User: The site on this target, an S-adenosylmethionine-dependent methyltransferase from Pseudomonadota, mixes aromatic rings and methionines with charged side chains, across both helices and loops. How can a minibinder cover the greasy parts while accommodating the polar groups between them?

The target sequence is: MTTPATETVSPISQWYDMMTRMFPDQRLTFLNYGYLAQDSDFDWINDADLEQKCSVNLIRTLLGDSDLRGKKVLEIGSGRGGNCSYLARYTGAASVTGLDFCPAHIELCNRVHALPGLSFVGGDAMALPFADNEFDVVINIESSHCYPDLNTFGAEVQRVLKQDGRFFYADTMKGDNTSALSEPDSIGVDFFSNVLAQHQAMIEHARFKVEEHRDISDGVIRAFESQDGHLKHLLRSLVEEKKQQREPLPPEVWHAFDTMFHFFDDSGIKAYKNGHLAYKFWRLQKAA

The starting binder, 92 residues long, is: STLQEKLKKIAENIKGKMEEVIEKDPEDKDVVEEFYEELEEIINNLENFSKKLKDLKDKYKDKIKNDLVGFLFDQLFHKLIMMYIMYLLQNA

Structure prediction before any mutation:
């Protein structure tokens, strides 16, 4: 058996592996879109988080006044570990486990996020490697649009949650003006494939109780428009450093970054403002 | 090739969605037909694909008037470039 011919490696994992080699340290730790309320202040934030304060503020906003002290917390889709690090440093959680499909993310996180009670596990959201009723809290941010079957995902979240456990769930999605034209995309890179109804169907199928549901698109727009503390400023600076070092990458990689920056600077802002995209979250509870 | 088949499938899928919009509001019909003719040539010959794709996007981005067609246009180019990158990373 030859390993390359019989092993399926996710193309998105290869993109993240390349990103991890380009940016191998803890300076780039959050990949979420960020959030700013109209009157956000940051008197509470640690200096180490200032470069991505909009990303920290999104997680904080998702959790709201929820008390995680002493809780066992799982993040599904932990990426570069920023959200998990936030949870371990700010919330008093007894333990935080990050699960991610990408092996390069797990290696990075184990190397840069060495905190008491924080661990990272490789795994598949469709078949979580955890026992029934193991976690008090599950968090999933900007990840479920990558999953092939939301109902299977929802059932696994329900299974690993304790009774009265809570599920904090957020993603960007197609907005009301494009929902009728939306369809699942089996090609694997449609970050905007899901419509509200698909998320609602998963929530209903898994029998979660809805404690709160919010559209936070206005705050995401505000973060995209911000002059500092957003992912786009940090990432643009890091990419420019790599260009100055003449990093030997295919030109298509640089074009992909340019597309991402255009999204943050212009086309994404327009899409949220005119209702082609929405950013929504839910605070959910496991049914008794 | 298999890559070209995947790129053509993406293009055909989004074209169908644009045509549903154009059927009710035809203001972008000629523009959409023009850029799809050029896009087909780019997909049929992958030399300098990402540069040609970017140049095509830049040529037409300000000519589309309907907001929903404009959103589908942006989605089309995002999907095409990401599929191509994933192909390159798999074959590096």
């Amino acid at each position: 058996m030859t390993t390359p011919a019989t092993e399926t490696v996710s193309p998105i994992s290869q993109w993240y592996d390349m990103m991890t080699r380009m940016f191998p340290d803890q300076r780039l730790t959050f990949l979420n879109y960020g959030y700013l309320a109209q009157d956000s202040d940051f008197d509470w934030i640690n200096d180490a988080d200032l470069e991505q304060k909009c990303s920290v503020n999104l997680i904080r906003t998702l959790l709201g006044d929820s008390d995680l002290r002493g809780k066992k917390v799982l993040e599904i889709g932990s990426g570069r570990g920023g959200n998990c690090s936030y949870l371990a440093r700010y919330t008093g959680a007894a333990s935080v486990t990050g699960l991610d499909f990408c092996p390069a993310h797990i290696e990075l996180c184990n190397r840069v996020h060495a905190l008491p009670g924080l661990s990272f596990v490789g795994g598949d959201a469709m078949a979580l490697p955890f026992a029934d009723n193991e976690f008090d809290v599950v968090i999933n941010i900007e990840s479920s649009h990558c999953y092939p079957d939301l109902n299977t995902f929802g059932a696994e979240v329900q299974r690993v949650l304790k009774q009265d456990g809570r599920f904090f769930y957020a993603d960007t999605m197609k907005g009301d003006n494009t929902s009728a034209l939306s369809e699942p995309d089996s090609i694997g890179v449609d970050f905007f494939s899901n419509v509200l109804a698909q998320h609602q169907a998963m929530i209903e199928h898994a029998r979660f109780k809805v404690e709160e549901h919010r559209d936070i698109s206005d705050g995401v727009i505000r973060a995209f428009e911000s002059q500092d503390g957003h992912l786009k400023h940090l990432l643009r600076s890091l990419v420019e450093e790599k260009k100055q070092q003449r990093e030997p990458l295919p030109p298509e990689v640089w074009h992909a970054f340019d597309t991402m920056f255009h999204f943050f600077d212009d086309s994404g802002i327009k899409a949220y403002k005119n209702g082609h995209l929405a950013y929504k979250f839910w605070r959910l509870q496991k049914a008794a | 090739s298999t890559l070209q088949e995947k790129l053509k499938k993406i293009a055909e899928n989004i074209k169908g969605k644009m045509e549903e919009v154009i059927e009710k509001d035809p203001e972008d019909k000629d523009v959409v037909e023009e850029f799809y003719e050029e896009l087909e040539e780019i997909i049929n010959n992958l030399e300098n694909f990402s540069k040609k794709l970017k140049d095509l996007k830049d040529k037409y981005k300000d000519k589309i008037k309907n907001d929903l067609v404009g959103f589908l246009f942006d989605q089309l180019f995002h999907k095409l470039i990401m599929m191509y990158i994933m192909y390159l990373l798999q074959n590096a």

Model: It needs nonpolar side chains that fit the surface, and partners for the polar groups it shields from water. The starting design relies mostly on its fourth helix, with additional contacts from the first and third. All structures and outcomes here are computed predictions, plausible but not confirmed by measurement.

User: What happens if binder Phe71 is mutated to Thr?

Model: That is predicted to be severely damaging. In the starting design, this fourth-helix ring rests against target Thr178, Ala271, His276 and Leu277. With threonine, the binder has no reliable placement. A small, polar side chain probably cannot fill the space between those residues.

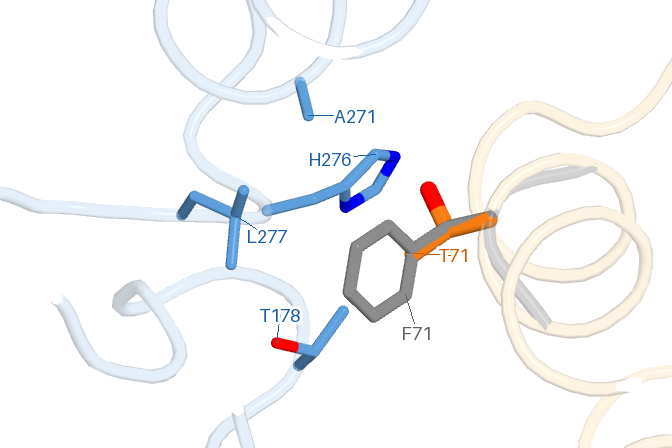
Phe71 to Thr is overlaid on the earlier pose, with the old side chain gray, the new one orange, and target Thr178, Ala271, His276 and Leu277 blue. Throughout, dashed lines are the polar contacts of just the one model drawn; the text follows the consensus of the predictions, so the two can differ.

User: And Asp67 to Tyr, a turn earlier on that helix?

Model: This too is predicted to be highly damaging. Asp67 makes a backbone hydrogen bond with target His276, while the tyrosine design cannot be positioned with confidence. The site may suit a compact side chain better than a bulky ring.

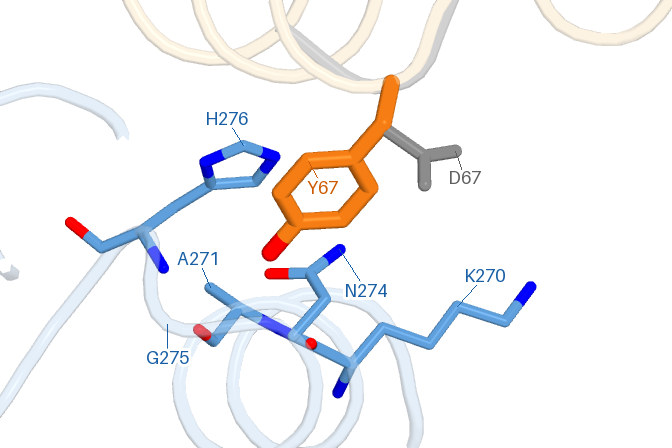
Asp67 to Tyr is overlaid on the earlier pose near target Lys270, Asn274 and His276.

User: What about its neighbour, Leu68 to His?

Model: The prediction is again strongly damaging. Leucine nestles against target Thr178, Leu181 and His276, and histidine leaves the binding arrangement uncertain. A flat, polar ring is presumably a poor substitute for branched hydrocarbon here. The starting design remains the running best.

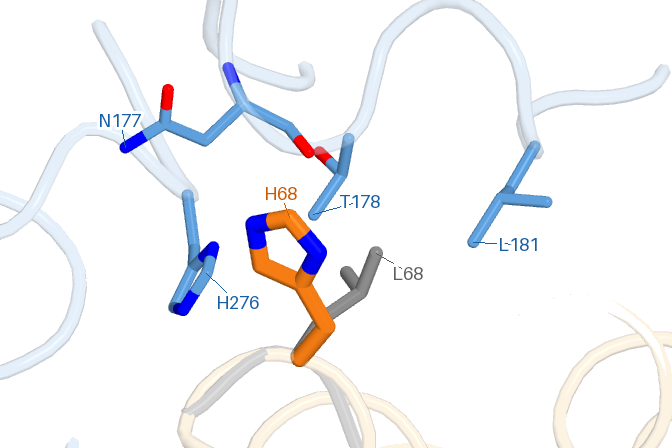
Leu68 to His is overlaid on the earlier pose beside target Thr178, Leu181 and His276.

User: On the binder's third helix, how does Lys57 to Tyr fare?

Model: It is predicted to be strongly advantageous. Lysine only grazes target His262, whereas tyrosine hydrogen bonds to it and lies against His255 and Thr259. The ring plausibly offers a firmer surface than a flexible chain can. The binder also shifts: its Lys54 gains a salt bridge to target Asp258, its Lys17 meets Leu181 and its Asp67 meets Lys270, while its Leu68 and Phe71 leave Thr178. Tyr57 is carried forward in the running best.

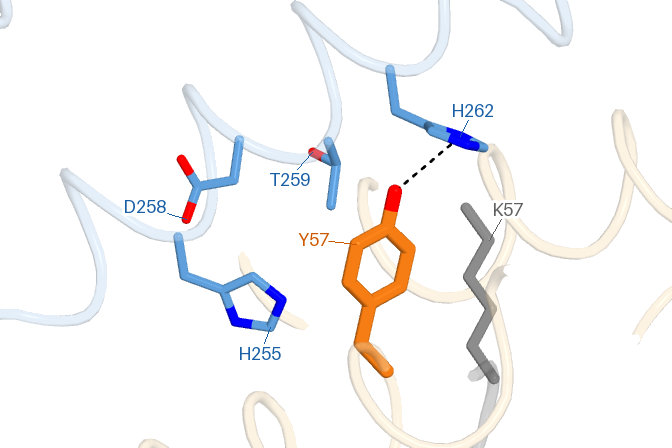
Lys57 to Tyr is shown with target His255, Asp258, Thr259 and His262.

User: What does Leu68 to Trp do in that design?

Model: It is predicted to be damaging. Tryptophan touches target His276 as leucine does, so the extra bulk finds no new partner, and binder Tyr57 loses its hydrogen bond to target His262. Together with the histidine result, this suggests that an aliphatic side chain fits better than a ring.

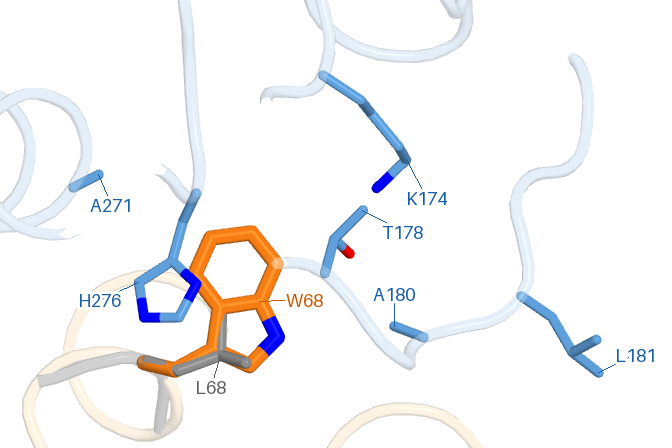
Leu68 to Trp is shown with target Thr178, Leu181 and His276.

User: How about Asp74 to Asn, on the fourth helix?

Model: This mutation is predicted to be advantageous. Aspartate hydrogen bonds to target His262 and Ser267. Asparagine instead bonds to the backbone of Thr259, and sits against that residue and His262. Its amide can donate a hydrogen bond to a backbone carbonyl, which a carboxylate cannot, and that may outweigh losing the Tyr57 bond to His262 and the contact of binder Leu89 with target Gln14. The running best now carries Tyr57 and Asn74.

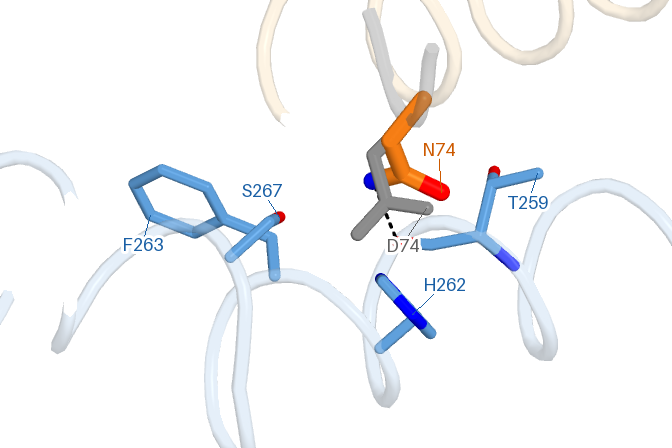
Asp74 to Asn is shown with target Thr259, His262, Phe263 and Ser267.

User: And Lys24 to Leu, on the first helix?

Model: The mutation is predicted to be very damaging. Lys24 has no lasting contact with the target, yet the leucine design has no dependable pose. The contacts do not explain this result.

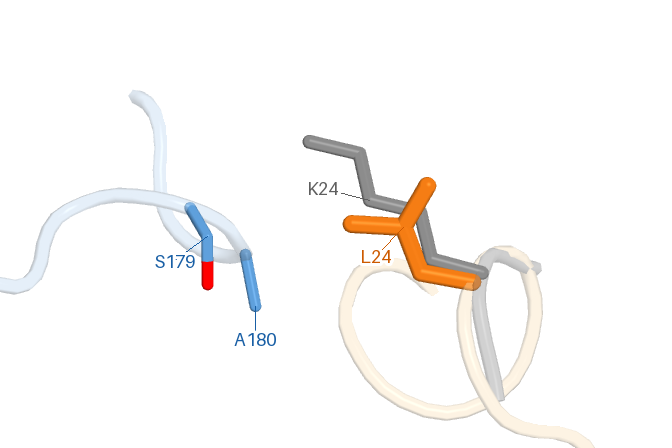
Lys24 to Leu is overlaid on the earlier pose near target Ser179 and Ala180.

User: What follows from Lys54 to Thr?

Model: A strongly damaging effect is predicted. Threonine keeps this third-helix position against target His255 but loses the salt bridge to Asp258. Binder Tyr57, Asp67 and Phe71 also lose touch with target Thr259, Lys270 and Phe263, respectively. The short side chain seems to remove a tether without supplying another.

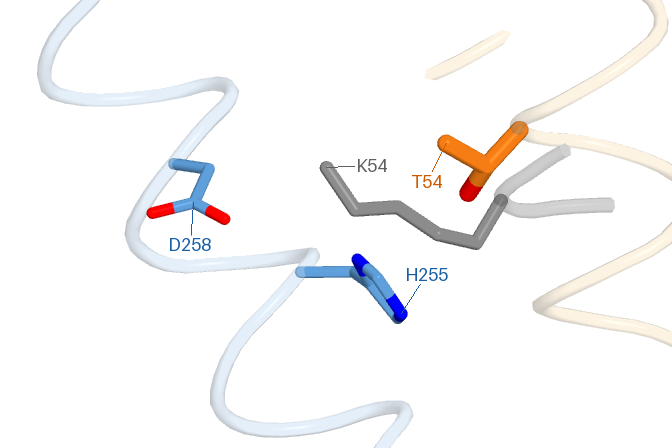
Lys54 to Thr is shown with target His255 and Asp258.

User: What about Ile85 to Val, further along the fourth helix?

Model: That is predicted to be damaging. Both side chains touch target Glu252 and Val253, but valine exchanges Met18 for Trp15. Binder Phe71 and Asn74 gain contacts, while the Lys54 salt bridge and the packing of Tyr57 against target Thr259 disappear. Removing a single carbon may alter how the whole helix settles.

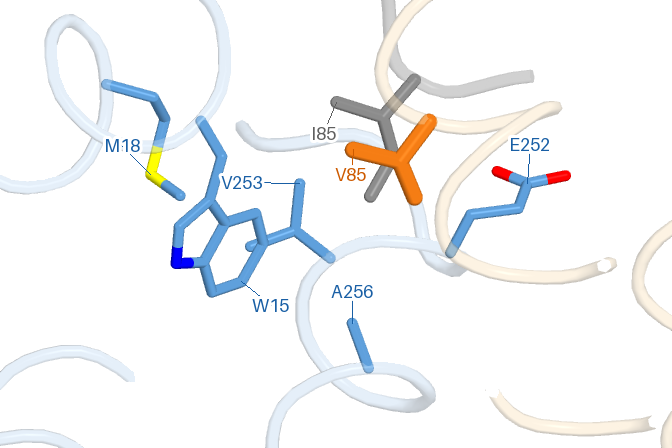
Ile85 to Val is shown with target Trp15, Met18, Glu252 and Val253.

User: How does the charge reversal Glu20 to Lys turn out?

Model: It is predicted to be tolerated, with no real change. On the first helix, glutamate skims target Ala180 and Leu181, and lysine rests on Ala180. Target Asp185 switches its salt bridge from binder Lys79 to Lys17, possibly an even trade. The running best keeps Glu20.

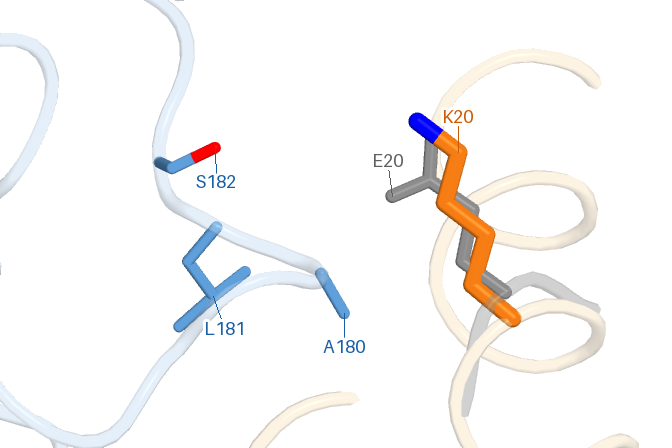
Glu20 to Lys is shown with target Ala180, Leu181 and Ser182.

User: And Lys24 to Ile?

Model: Like leucine, isoleucine is predicted to be severely damaging, leaving the binder without a trustworthy placement. Since lysine has no stable target contact to lose, the cause may lie within the binder, where a hydrophobic residue could disturb the arrangement of the first helix.

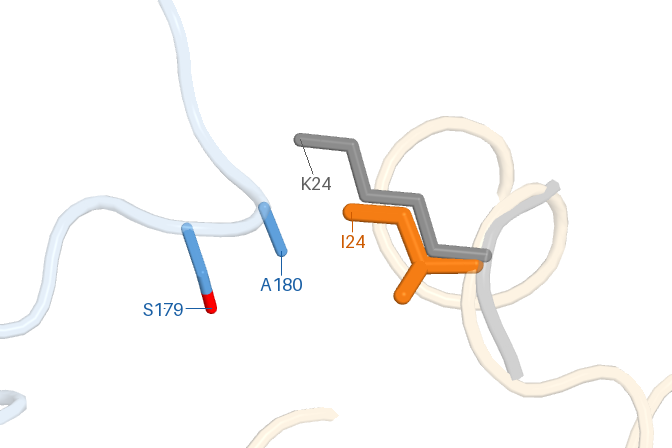
Lys24 to Ile is overlaid on the earlier pose beside target Ser179 and Ala180.

User: What does His78 to Ser do, midway along the fourth helix?

Model: It is predicted to be highly damaging. Histidine hydrogen bonds to target Thr259 and presses against both Thr259 and Met260, whereas serine hardly reaches Thr259. Binder Phe71 and Leu89 pick up contacts, but Lys54, Tyr57 and Asp67 lose some. Serine's hydroxyl apparently cannot replace the reach and surface of the ring.

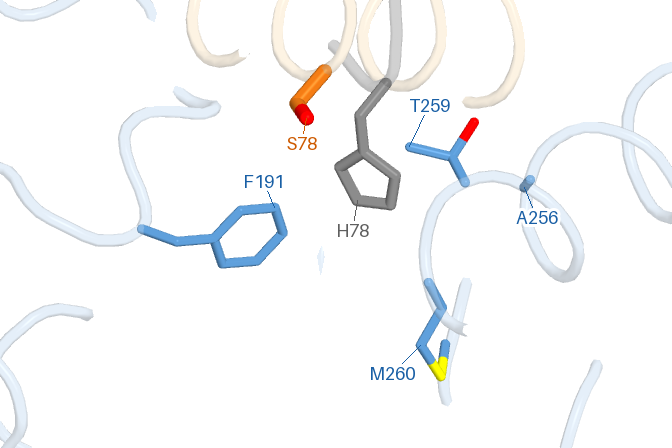
His78 to Ser is shown with target Phe191, Ala256, Thr259 and Met260.

User: How does Asp67 to Glu compare with the running best?

Model: The longer acid is predicted to be damaging. Either residue touches target Lys270 and hydrogen bonds to Asn274, so the local contacts offer no explanation. Farther away, binder Ile85 and Leu89 leave target Met18 for Trp15 and Gln14, and Asn74 gains a hydrogen bond to target His262. The extra length may nudge the helix.

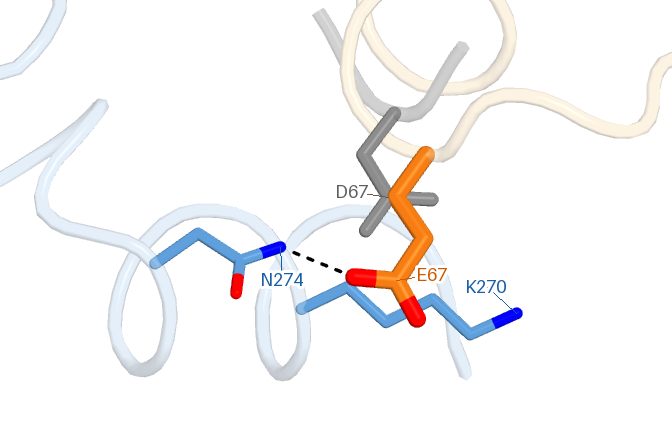
Asp67 to Glu is shown with target Lys270 and Asn274.

User: What about Lys24 to Glu?

Model: Glutamate is predicted to be tolerated, leaving the design about level. Neither residue steadily engages the target, though binder Ile85 loses contact with target Met18. Set beside leucine and isoleucine, this suggests that the position needs a hydrophilic residue, with either charge acceptable. Lys24 stays.

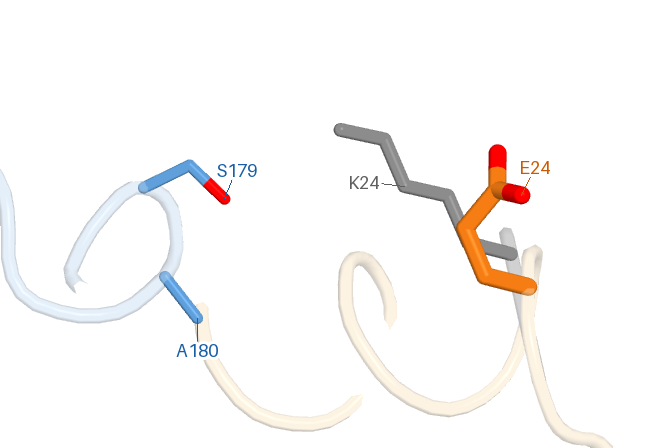
Lys24 to Glu is shown near target Ser179 and Ala180.

User: And Asn13 to Asp, on the same helix?

Model: This is also predicted to be tolerated, without a gain to carry forward. Asparagine brushes target Asp185, and aspartate brushes Ser186. Elsewhere, binder Lys17 is no longer near the like charge of target Lys174, Met82 gains target Val189, and Ile85 trades target Met18 for Trp15. The position is probably too peripheral for this swap to matter.

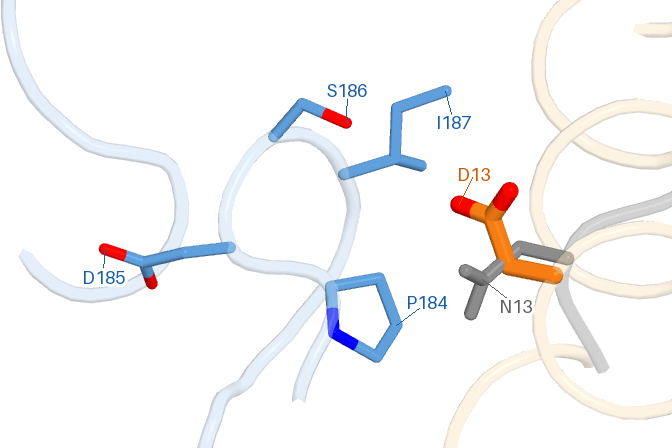
Asn13 to Asp is shown with target Pro184, Asp185, Ser186 and Ile187.

User: What comes of Gln75 to Leu, on the fourth helix?

Model: The mutation is predicted to be tolerated and essentially neutral. Both side chains lie against target Phe192, while binder Ile85 loses target Met18. Glutamine's methylene groups may already supply what that ring needs, and the running best retains it.

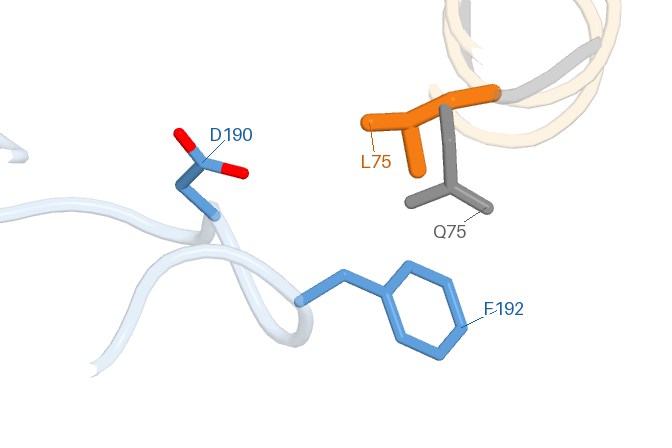
Gln75 to Leu is shown with target Asp190 and Phe192.

User: How does Lys54 to Glu fare?

Model: It is predicted to be tolerated, roughly matching the running best. Lysine's salt bridge to target Asp258 is gone, but the binder shifts so that glutamate hydrogen bonds to Thr259 and touches His262 and Phe263. Binder Leu53 and Tyr57 also reach Phe263, although Tyr57 leaves Thr259. These new contacts seem to provide the compensation that threonine lacks. Lys54 is retained.

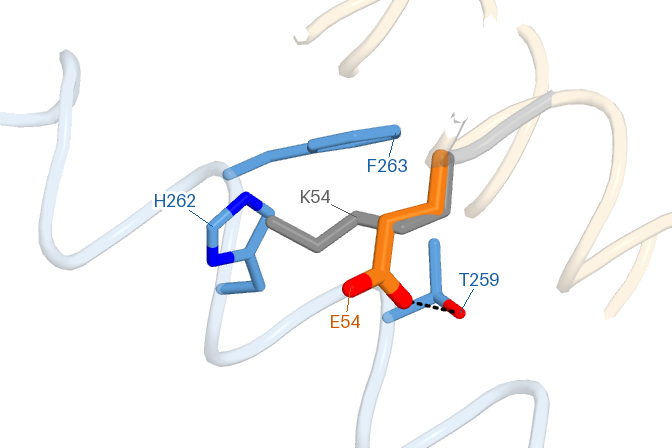
Lys54 to Glu is shown with the old binder overlaid on the new pose, beside target Thr259, His262 and Phe263.

User: Which design is best overall?

Model: The one combining Lys57 to Tyr with Asp74 to Asn. Together they are predicted to be strongly advantageous over the start, and the interface is modelled with confidence.

Its sequence is: STLQEKLKKIAENIKGKMEEVIEKDPEDKDVVEEFYEELEEIINNLENFSKKLKDLYDKYKDKIKNDLVGFLFNQLFHKLIMMYIMYLLQNA

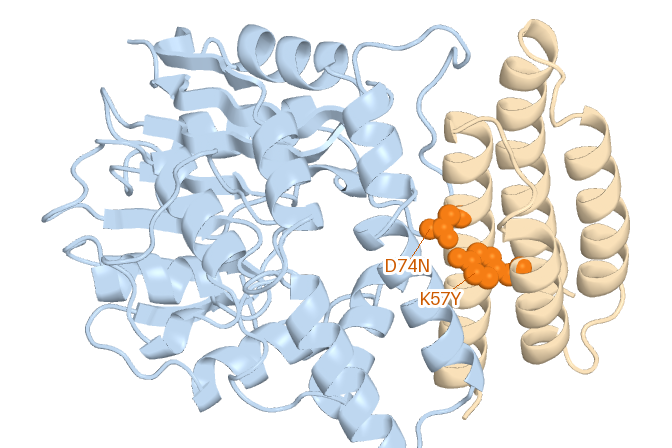
The whole final complex is shown with the target pale blue, the binder pale orange, and binder Tyr57 and Asn74 as orange spheres.

User: So what does this target want from a binder?

Model: The predictions favor a fourth helix with well-fitted nonpolar side chains: leucine at 68 against target Leu181 and His276, phenylalanine at 71 among Phe192, Phe263, Ala271 and Leu277, and isoleucine at 85 against Met18 and Val253.

Around target Thr259, they favor side chains that combine packing with polarity. Binder His78 hydrogen bonds to that residue, Asn74 bonds to its backbone, and Tyr57 lays a ring against it. A short acid suits binder position 67, by target Lys270 and Asn274. Position 54 suits a long, charged residue, either lysine paired with target Asp258 or glutamate in a shifted pose.

Binder positions 13, 20 and 75 accept the mutations tried. The predictions argue against shrinking 71, 78 or 85, enlarging 67, placing histidine or tryptophan at 68, or using threonine at 54. They also favor keeping hydrophobic side chains away from position 24, even though it makes no steady contact with the target.